Antibody Fv variants against a cupin domain-containing protein from Rhodocyclales

Target sequence: MIFRHNDMHVEHKTGIHDGQGEVSLRYLIERNTHPNLRLLTWMHVAPGASVGLHHHRLETEYYLLLKGAVRVNDNGSISDMHAGDLLQTASGQGHALENIGDETADLLVFVVTHAEHPLNTRSSV

Starting Fv, with heavy (H:) and light (L:) chains each numbered sequentially and target residues left unprefixed: VH: QVQLLESGGGLVQPGGSLRLSCAASGFSISDYHMSWVRQAPGKGLEWVSGIYGRSRATYYADSVKGRFTISRDNSKNTLYLQMNSLRAEDTAVYYCARKYSVLEGNNYLDYWGQGTLVTVSS VL: QSVLTQPPSASGTPGQRVTISCSGSSSNIGDHSVSWYQQLPGTAPKLLIYKNDERPSGVPDRFSGSKSGTSASLAISGLQSEDEADYYCSARDSSLNNAVFGGGTKLTVL

Predicted structure:
């Protein structure tokens, strides 16, 4: 099944997680349609805009930088990301992001929730 | 030590122009968000304008949009506010202030200059 | 009209506890951290409280902050004559995309 770009929901936010400036989220899949993939978005971060420092619980969030230049707080460590870099923030960790460039930064953002049941084996059919 | 020193204030007629400067020392102005905040005589604090860290993104209060321009010169470590089409209600002490980084949490002004007075009067 | 509402004045005698309120909305105090600034007569503002209730180095522990819902409060215990100043609350406002300030409270020590 192909999910068409023009059919996707886009949410525009200002000051996500006590950050600054405009961030848009294109939901590549609808929310609540997959039990463990809570979020799969194409995120656009305006020049100088930011996602403020926040922490994750019982989930892991990934930021894949597709285009632009961003500076991140990686659980207390400040680092720059370049296109192709992936930031992983595990349960109990925090992160923040700022677009340090003059162009919109593009990221693929997804969140994997931890299983509610401790079944660690695939079902054999 | 972090220091911010404003200059360029003075007396100007309505419709006139003035450029304020804020010389920074003890840190690189390009690494921080910077703001102008003003205070009319006997009145409270009003945020005027901001410029984001390493980008050139700028923001303005509605009361000054289109008339004021914030900028910086990173080689001189100096923030500017160009004020055009000045009005009597722009009379205030203008403060330069540094914003703490959102990457480390919080969104507050941790260092302020001593201010420079702008008087708009005929 | 200030976006954040503070009483215009407050007073107390040395040794007393005084509180200064700050009322906002969901788009500012509700969603964002509150800071407080002290402005002594004839001087620039100085950061007094950040992250709702934290103090910078050099600020006495008799200054405390709190936040509940869309309101914040600054408390000054053991009031001293040098606490006579103007006090401003501030928060980010998501709808305005900038910082907003309260109107200020002039504290008089009697």
């Amino acid at each position: 099944m192909i999910f068409r770009h023009n059919d996707m929901h886009v949410e525009h936010k200002t000051g996500i997680h006590d950050g600054q400036g405009e961030v848009s989220l294109r939901y590549l899949i609808e929310r609540n349609t997959h039990p463990n993939l809570r979020l799969l978005t194409w995120m656009h971060v305006a020049p100088g805009a930011s996602v403020g420092l926040h922490h994750h619980r019982l989930e892991t969030e990934y930021y894949l930088l597709l285009k632009g230049a961003v500076r991140v707080n990686d659980n207390g460590s400040i680092s720059d990301m370049h296109a192709g870099d992936l930031l992983q923030t595990a349960s109990g960790q925090g992160h923040a992001l700022e677009n340090i460039g003059d162009e919109t930064a593009d990221l693929l953002v997804f969140v994997v929730t931890h299983a509610e049941h401790p079944l660690n084996t695939r079902s054999s059919v | 030590q972090v220091q911010l020193l404003e200059s360029g204030g003075g007396l100007v007629q309505p419709g006139g122009s003035l450029r304020l400067s804020c010389a920074a020392s003890g840190f690189s102005i390009s690494d921080y968000h910077m703001s102008w905040v003003r205070q009319a005589p006997g009145k409270g604090l009003e945020w005027v304008s901001g410029i984001y860290g390493r980008s050139r993104a700028t923001y303005y209060a509605d009361s000054v949009k289109g008339r004021f321009t914030i900028s910086r010169d990173n080689s001189k470590n100096t923030l500017y506010l160009q004020m055009n089409s000045l009005r009597a209600e722009d009379t205030a002490v203008y403060y330069c202030a540094r914003k703490y980084s959102v990457l480390e949490g919080n969104n507050y002004l941790d260092y302020w200059g001593q201010g420079t007075l702008v008087t708009v009067s005929s | 009209q200030s976006v954040l509402t503070q009483p215009p004045s407050a007073s107390g005698t040395p040794g007393q506890r005084v509180t200064i309120s700050c009322s906002g909305s969901s788009s500012n105090i509700g969603d964002h951290s509150v800071s407080w600034y002290q402005q002594l007569p004839g001087t620039a503002p100085k950061l007094l409280i950040y992250k709702n209730d934290e103090r910078p180095s050099g600020v006495p522990d008799r200054f405390s902050g709190s936040k509940s819902g869309t309101s914040a409060s600054l408390a000054i215990s053991g009031l001293q004559s040098e606490d006579e100043a103007d006090y401003y609350c501030s928060a980010r406002d998501s709808s305005l995309n900038n910082a907003v300030f309260g109107g200020g409270t002039k504290l008089t020590v009697l």

All structures and outcomes here are computed predictions, and none has been tested by experiment.

1. The modeled complex suggests that H:Lys99Arg, H:Tyr108Ile and L:Arg92Gln together loosen binding relative to the baseline, here the starting design. In the baseline, H:Lys99 in CDR-H3 and L:Arg92 in CDR-L3 both rest against Gln20, and L:Arg92 also hydrogen bonds to the Gly19 backbone. H:Tyr108 has no stable contact with the target. The variant cannot be placed reliably, so its contacts are unknown and no single change can be blamed. The baseline stands.

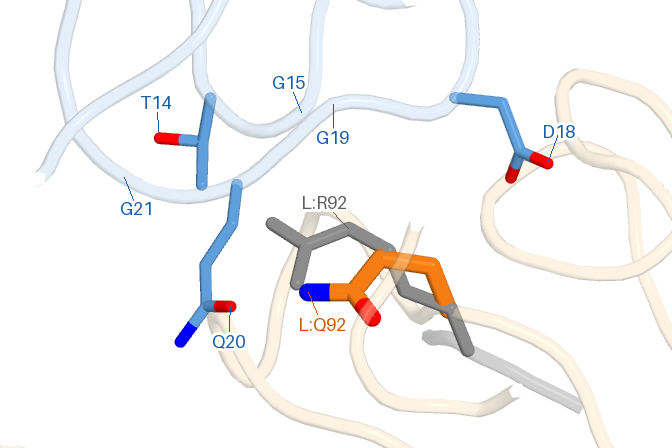
L:Arg92Gln beside target residues Asp18, Gly19 and Gln20, with the old side chain gray, the new one orange and the target blue. Only one of the repeated predictions is pictured each time, with dashes for its possible hydrogen bonds; only those that persist from model to model count as bonds in the text.

2. The sequence containing H:Arg54Leu, H:Glu104Lys and L:Ser94Asp is predicted to bind about as tightly as the baseline. In CDR-H2, leucine removes a positive charge near Arg71 and keeps the packing on Ile100, but gives up the packing on Arg71. H:Lys104 only grazes Leu53 and Asn73, as the glutamate does. L:Asp94 turns a faint contact with Thr14 into hydrogen bonding, while H:Arg56 loses a backbone hydrogen bond with Asp102. Gains and losses may cancel, and none of the changes is kept.

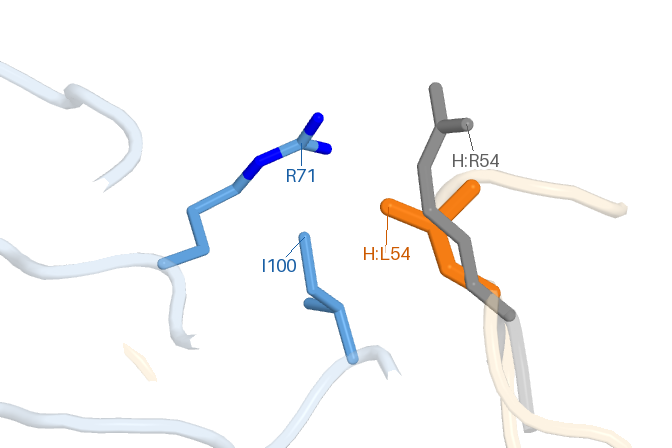
H:Arg54Leu with target residues Arg71 and Ile100.

3. Within the binder, H:Asp31Ser, H:Ser55Gly and L:Arg92Gln together increase predicted affinity. H:Ser55 only brushes the target around Pro47 and Ile100, whereas H:Gly55 forms a backbone-to-backbone hydrogen bond with Ile100, perhaps because glycine allows conformations that serine disfavors. H:Ser31 drops a marginal contact with Arg71. L:Gln92 gives up the arginine's hold on Gly19 and Gln20, and L:Ser94 now packs against Thr14. The new backbone bond is a plausible source of the gain, but it is not tested alone. All three changes enter the baseline.

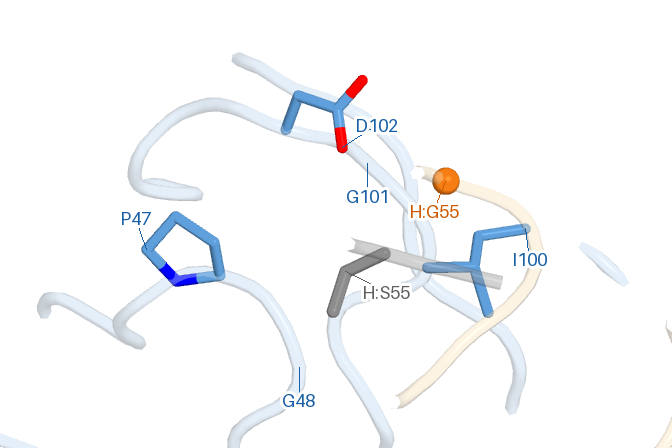
H:Ser55Gly with target residues Pro47, Gly48, Ile100, Gly101 and Asp102.

4. In the H:Arg54Tyr variant, predicted recognition of the target is about equal to that of the baseline. The arginine here sits close to the like-charged Arg71 but also forms a salt bridge with Asp80. Tyrosine hydrogen bonds to Arg71 and lays its ring against Arg71, Glu98 and Ile100, while H:Asn106 and H:Asn107 pick up contacts with Asp18. Losing the salt bridge may offset the relief of charge repulsion. The baseline keeps arginine.

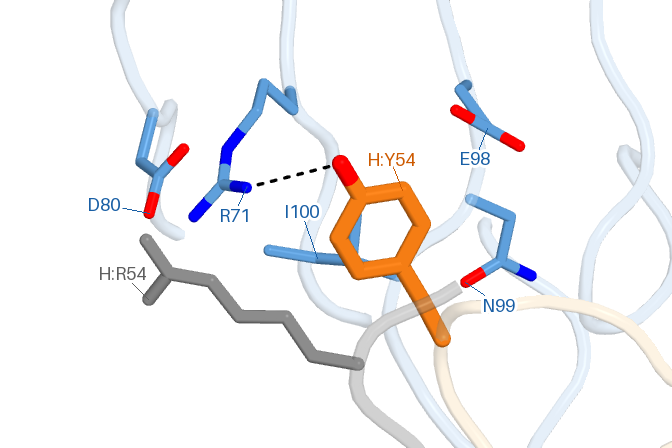
H:Arg54Tyr with target residues Arg71, Asp80, Glu98 and Ile100.

5. For L:Ser33Gly, L:Ser94Thr and L:Asn97Asp together, the predicted outcome is a large loss of affinity. In the baseline, L:Ser33 in CDR-L1 hydrogen bonds to Asp18, L:Ser94 bonds to the Thr14 backbone, and both L:Ser94 and L:Asn97 pack against Thr14. The variant has no dependable binding pose. Glycine removes a hydroxyl that suits Asp18, and aspartate adds negative charge near an acidic stretch of the target, but the separate effects cannot be read. The changes are dropped.

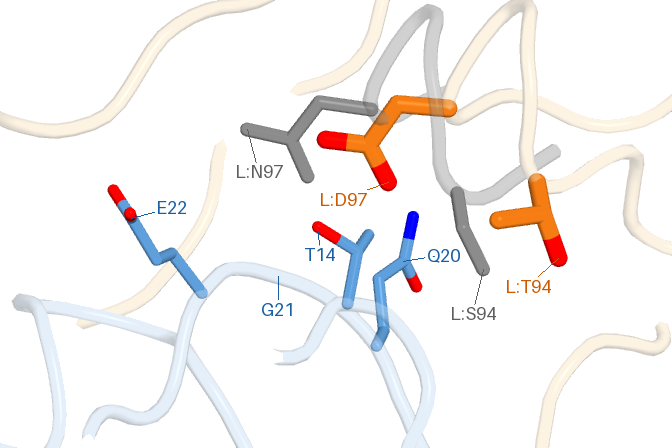
L:Asn97Asp and L:Ser94Thr with target residues Thr14, Gln20, Gly21 and Glu22.

6. For binding to the target, the combination of H:Arg54Gly, H:Gly105Asn and L:Ser94Arg is predicted to be strongly detrimental. It removes the side chain that meets Arg71 and Asp80, enlarges a CDR-H3 glycine lying near Leu53, and puts a long, charged residue where a small serine fits against Thr14. Any of these could disturb the interface, and the placement of the variant is too uncertain to say which does. The baseline is unchanged.

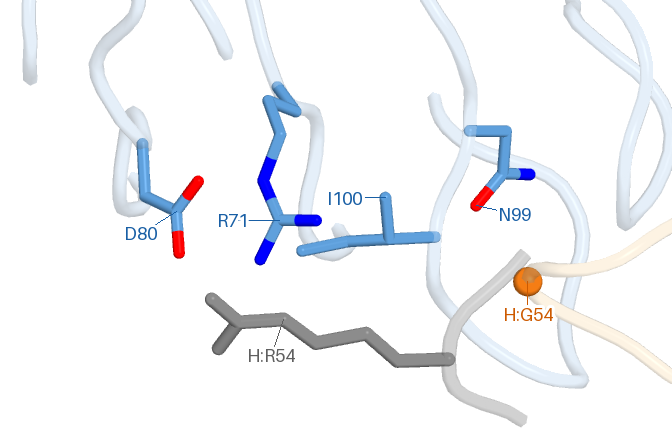
H:Arg54Gly with target residues Arg71, Asp80 and Ile100.

7. The modeled complex suggests that L:Ser94Thr alone loosens binding. Threonine still packs against Thr14 but lacks the serine's hydrogen bond to that residue's backbone. The added methyl group probably keeps the hydroxyl from pointing the same way. This change may therefore account for part of the loss in variant 5. Serine stays.

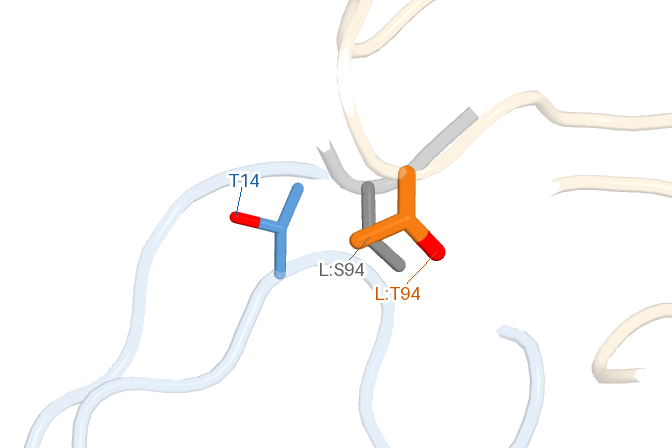
L:Ser94Thr with target residue Thr14.

8. The sequence containing H:Gly53Ala is predicted to bind more tightly. Both glycine and alanine make only glancing contact with Glu98, so direct contact does not explain the gain. Elsewhere, H:Tyr59 gains a hydrogen bond to Gln20 and H:Asn107 gains one to the Asp18 backbone, although the bond from L:Ser94 to Thr14 is absent in this model. Alanine may restrict CDR-H2 to a shape that seats the Fv better. It joins the baseline.

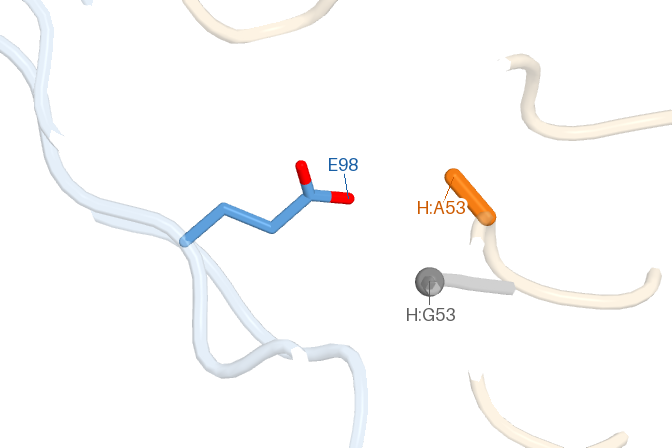
H:Gly53Ala with target residue Glu98.

9. Within the binder, which now carries H:Ala53, the H:Arg54Tyr change increases predicted affinity. As in variant 4, tyrosine hydrogen bonds to Arg71 and packs against Arg71, Glu98 and Ile100, while H:Tyr52 this time loses its packing on Pro47. The arginine being replaced is still near Arg71 but no longer bridges to Asp80. Tyrosine thus appears to remove the repulsion without costing a salt bridge, which could explain why the same change fares differently on the two baselines. H:Tyr54 is carried forward.

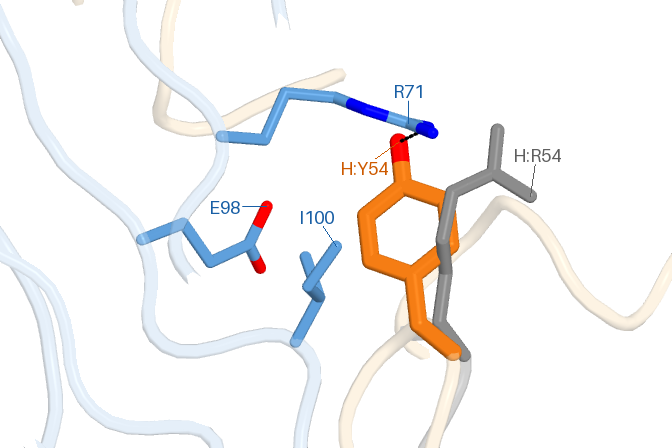
H:Arg54Tyr with target residues Arg71, Glu98 and Ile100.

10. In the L:Ser94Thr variant of this baseline, predicted recognition of the target is poorer. The baseline serine again shows its hydrogen bond to the Thr14 backbone, and threonine again keeps only the packing. A new hydrogen bond from L:Gln92 to Gln20 does not appear to compensate. Serine is retained.

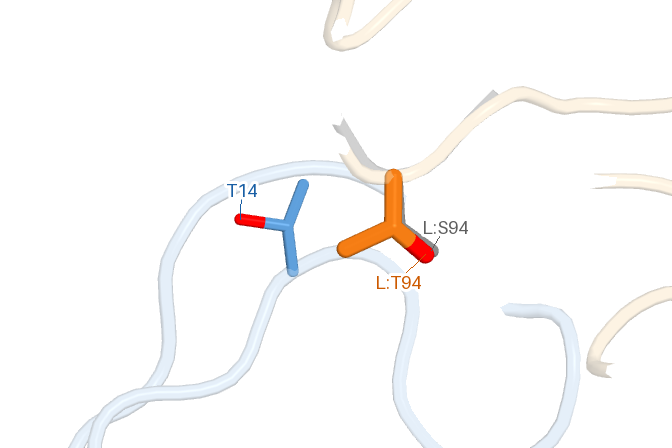
L:Ser94Thr with target residue Thr14.

11. For H:Glu104Leu, the predicted outcome is a loss of affinity. The glutamate, in CDR-H3, lightly touches Leu53, Asn73 and Ile78, and leucine skims only Leu53 and Asn73. These contacts are too faint to explain the result. The position may be largely exposed to solvent and better suited to a polar residue, which would fit the tolerance of lysine in variant 2. The change is dropped.

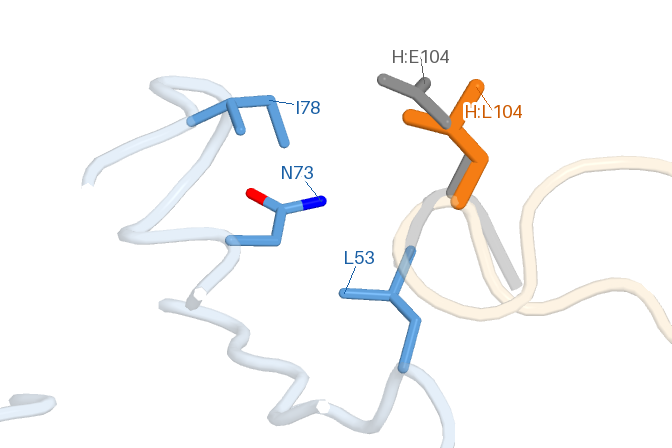
H:Glu104Leu with target residues Leu53, Asn73 and Ile78.

12. For binding to the target, L:Ser33Thr is predicted to be roughly neutral. Threonine preserves the serine's hydrogen bonding with Asp18 and adds packing against it, so a hydroxyl seems to serve here with or without the methyl group. H:Tyr59 and L:Asn97 gain contacts with Gln20, but H:Arg56 loses its salt bridge with Asp102. The baseline keeps serine.

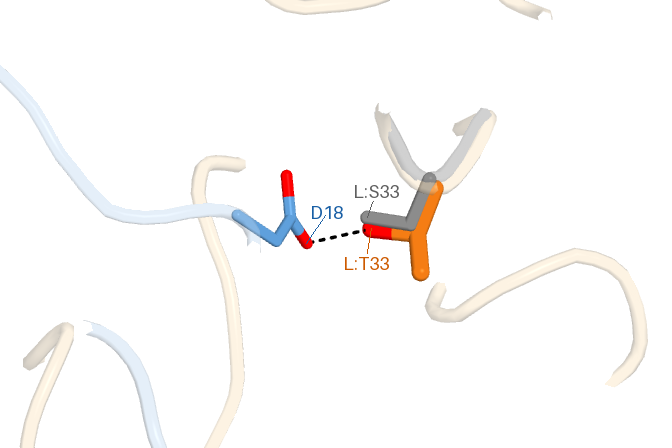
L:Ser33Thr with target residue Asp18.

13. The modeled complex suggests that H:His33Arg and H:Leu109Phe together tighten binding. In CDR-H1, the baseline histidine packs against Gln20, whereas the longer arginine hydrogen bonds to it. H:Tyr59 and L:Gln92 also gain packing on Gln20, and L:Asn97 bonds to the Gly21 backbone. Neither leucine nor phenylalanine at H:109 holds a contact with the target, though the larger ring could affect how CDR-H3 is supported. A closer fit around Gln20 is a likely explanation, but the credit cannot be divided. Both changes enter the baseline.

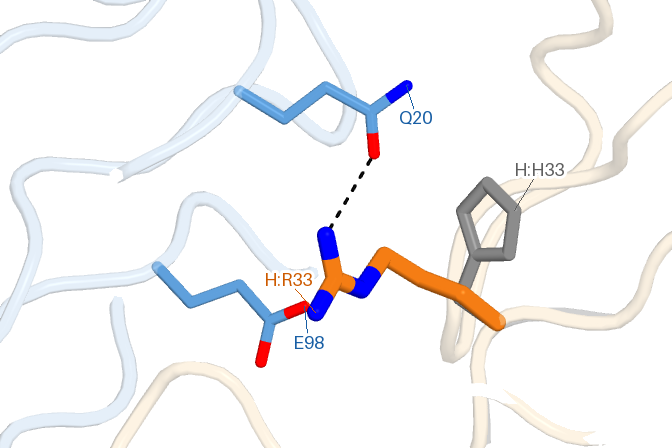
H:His33Arg with target residues Gln20 and Glu98.

14. The sequence containing H:Ala53Gly and H:Tyr100Pro is predicted to bind more loosely. H:Gly53 makes only slight contact with Gly48 and Glu98, and H:100 stays clear of the target with either residue. The differences lie mostly in neighboring CDR-H2 residues: H:Tyr52 leaves Gly48, H:Ala57 leaves Pro47, and H:Arg56 trades a backbone hydrogen bond with Asp102 for one with Ile100. This fits the idea from variant 8 that alanine steadies the loop, although proline could also distort CDR-H3. Neither change is kept.

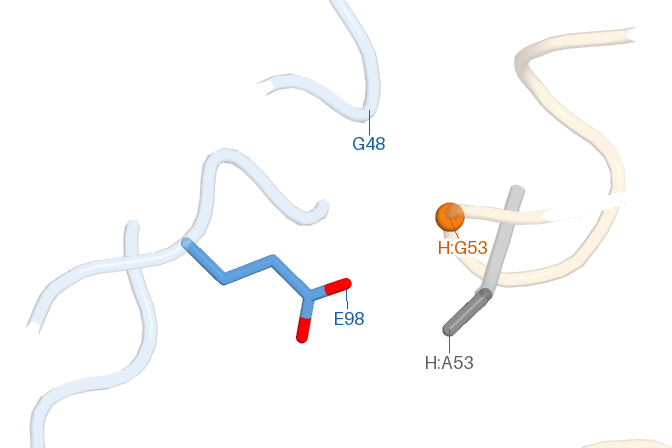
H:Ala53Gly with target residues Gly48 and Glu98.

15. Within the binder, H:Ser30Asp, H:Asp110His and L:Ser94Thr together decrease predicted affinity. Neither heavy-chain position makes a lasting contact with the target before or after the change. L:Thr94 once more lacks the hydrogen bond to the Thr14 backbone, and the salt bridge from H:Arg56 to Asp102 is lost. Variants 7 and 10 suggest that the threonine could account for the decline, though the other changes may contribute. The baseline stands.

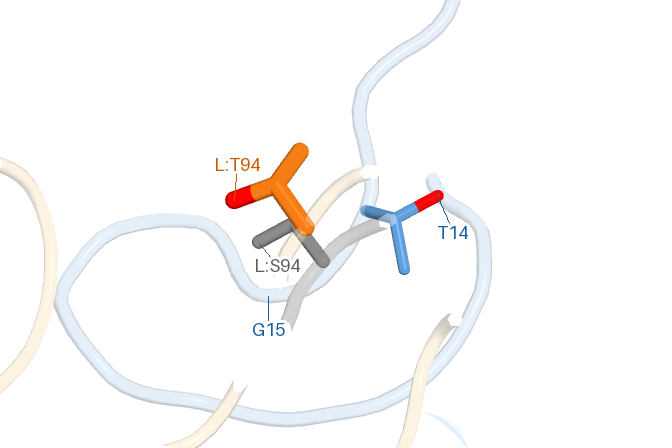
L:Ser94Thr with target residues Thr14 and Gly15.

The best design overall is variant 13, which has a confidently modeled interface and is predicted to bind far better than the starting design. It carries H:Asp31Ser, H:His33Arg, H:Gly53Ala, H:Arg54Tyr, H:Ser55Gly, H:Leu109Phe and L:Arg92Gln.

Final sequence: VH: QVQLLESGGGLVQPGGSLRLSCAASGFSISSYRMSWVRQAPGKGLEWVSGIYAYGRATYYADSVKGRFTISRDNSKNTLYLQMNSLRAEDTAVYYCARKYSVLEGNNYFDYWGQGTLVTVSS VL: QSVLTQPPSASGTPGQRVTISCSGSSSNIGDHSVSWYQQLPGTAPKLLIYKNDERPSGVPDRFSGSKSGTSASLAISGLQSEDEADYYCSAQDSSLNNAVFGGGTKLTVL

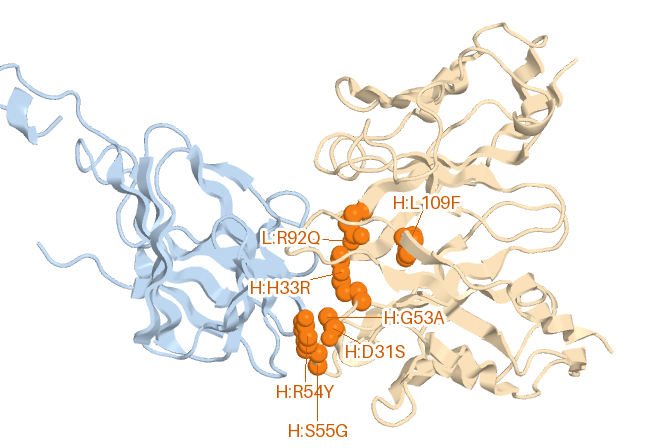
The whole final complex, with the target pale blue, the binder pale orange and the side chains that differ from the start shown as orange spheres.

The predictions favor a binder that pairs hydrophobic packing on the target's strands with polar contacts to the loop around Asp18 and Gln20. On the strands, H:Leu103 packs against Arg71, Val72, Ile78, Ala96, Leu97 and Glu98 and makes a backbone hydrogen bond with Asn73, while H:Val102 covers Ser50 and Glu98. Neither position is varied, so their value is inferred from contacts alone.

In CDR-H2, the models favor alanine at H:53 and, alongside it, tyrosine at H:54 to meet Arg71 and Ile100. Glycine at H:55 comes with an improved variant, and the positive H:Arg56 pairs with Asp102. On the loop, Asp18 takes hydrogen bonds from L:His32, H:Asn107 and a serine or threonine at L:33. Gln20 takes them from H:Arg33, H:Tyr59 and H:Lys99. Serine at L:94 suits the Thr14 backbone.

The predictions argue against threonine at L:94, leucine at H:104, and an arginine facing Arg71 without an acidic partner. Glycine at L:33 or H:54, aspartate at L:97, arginine at L:94 and asparagine at H:105 also call for caution, although each appears only in a combination that loses its binding pose.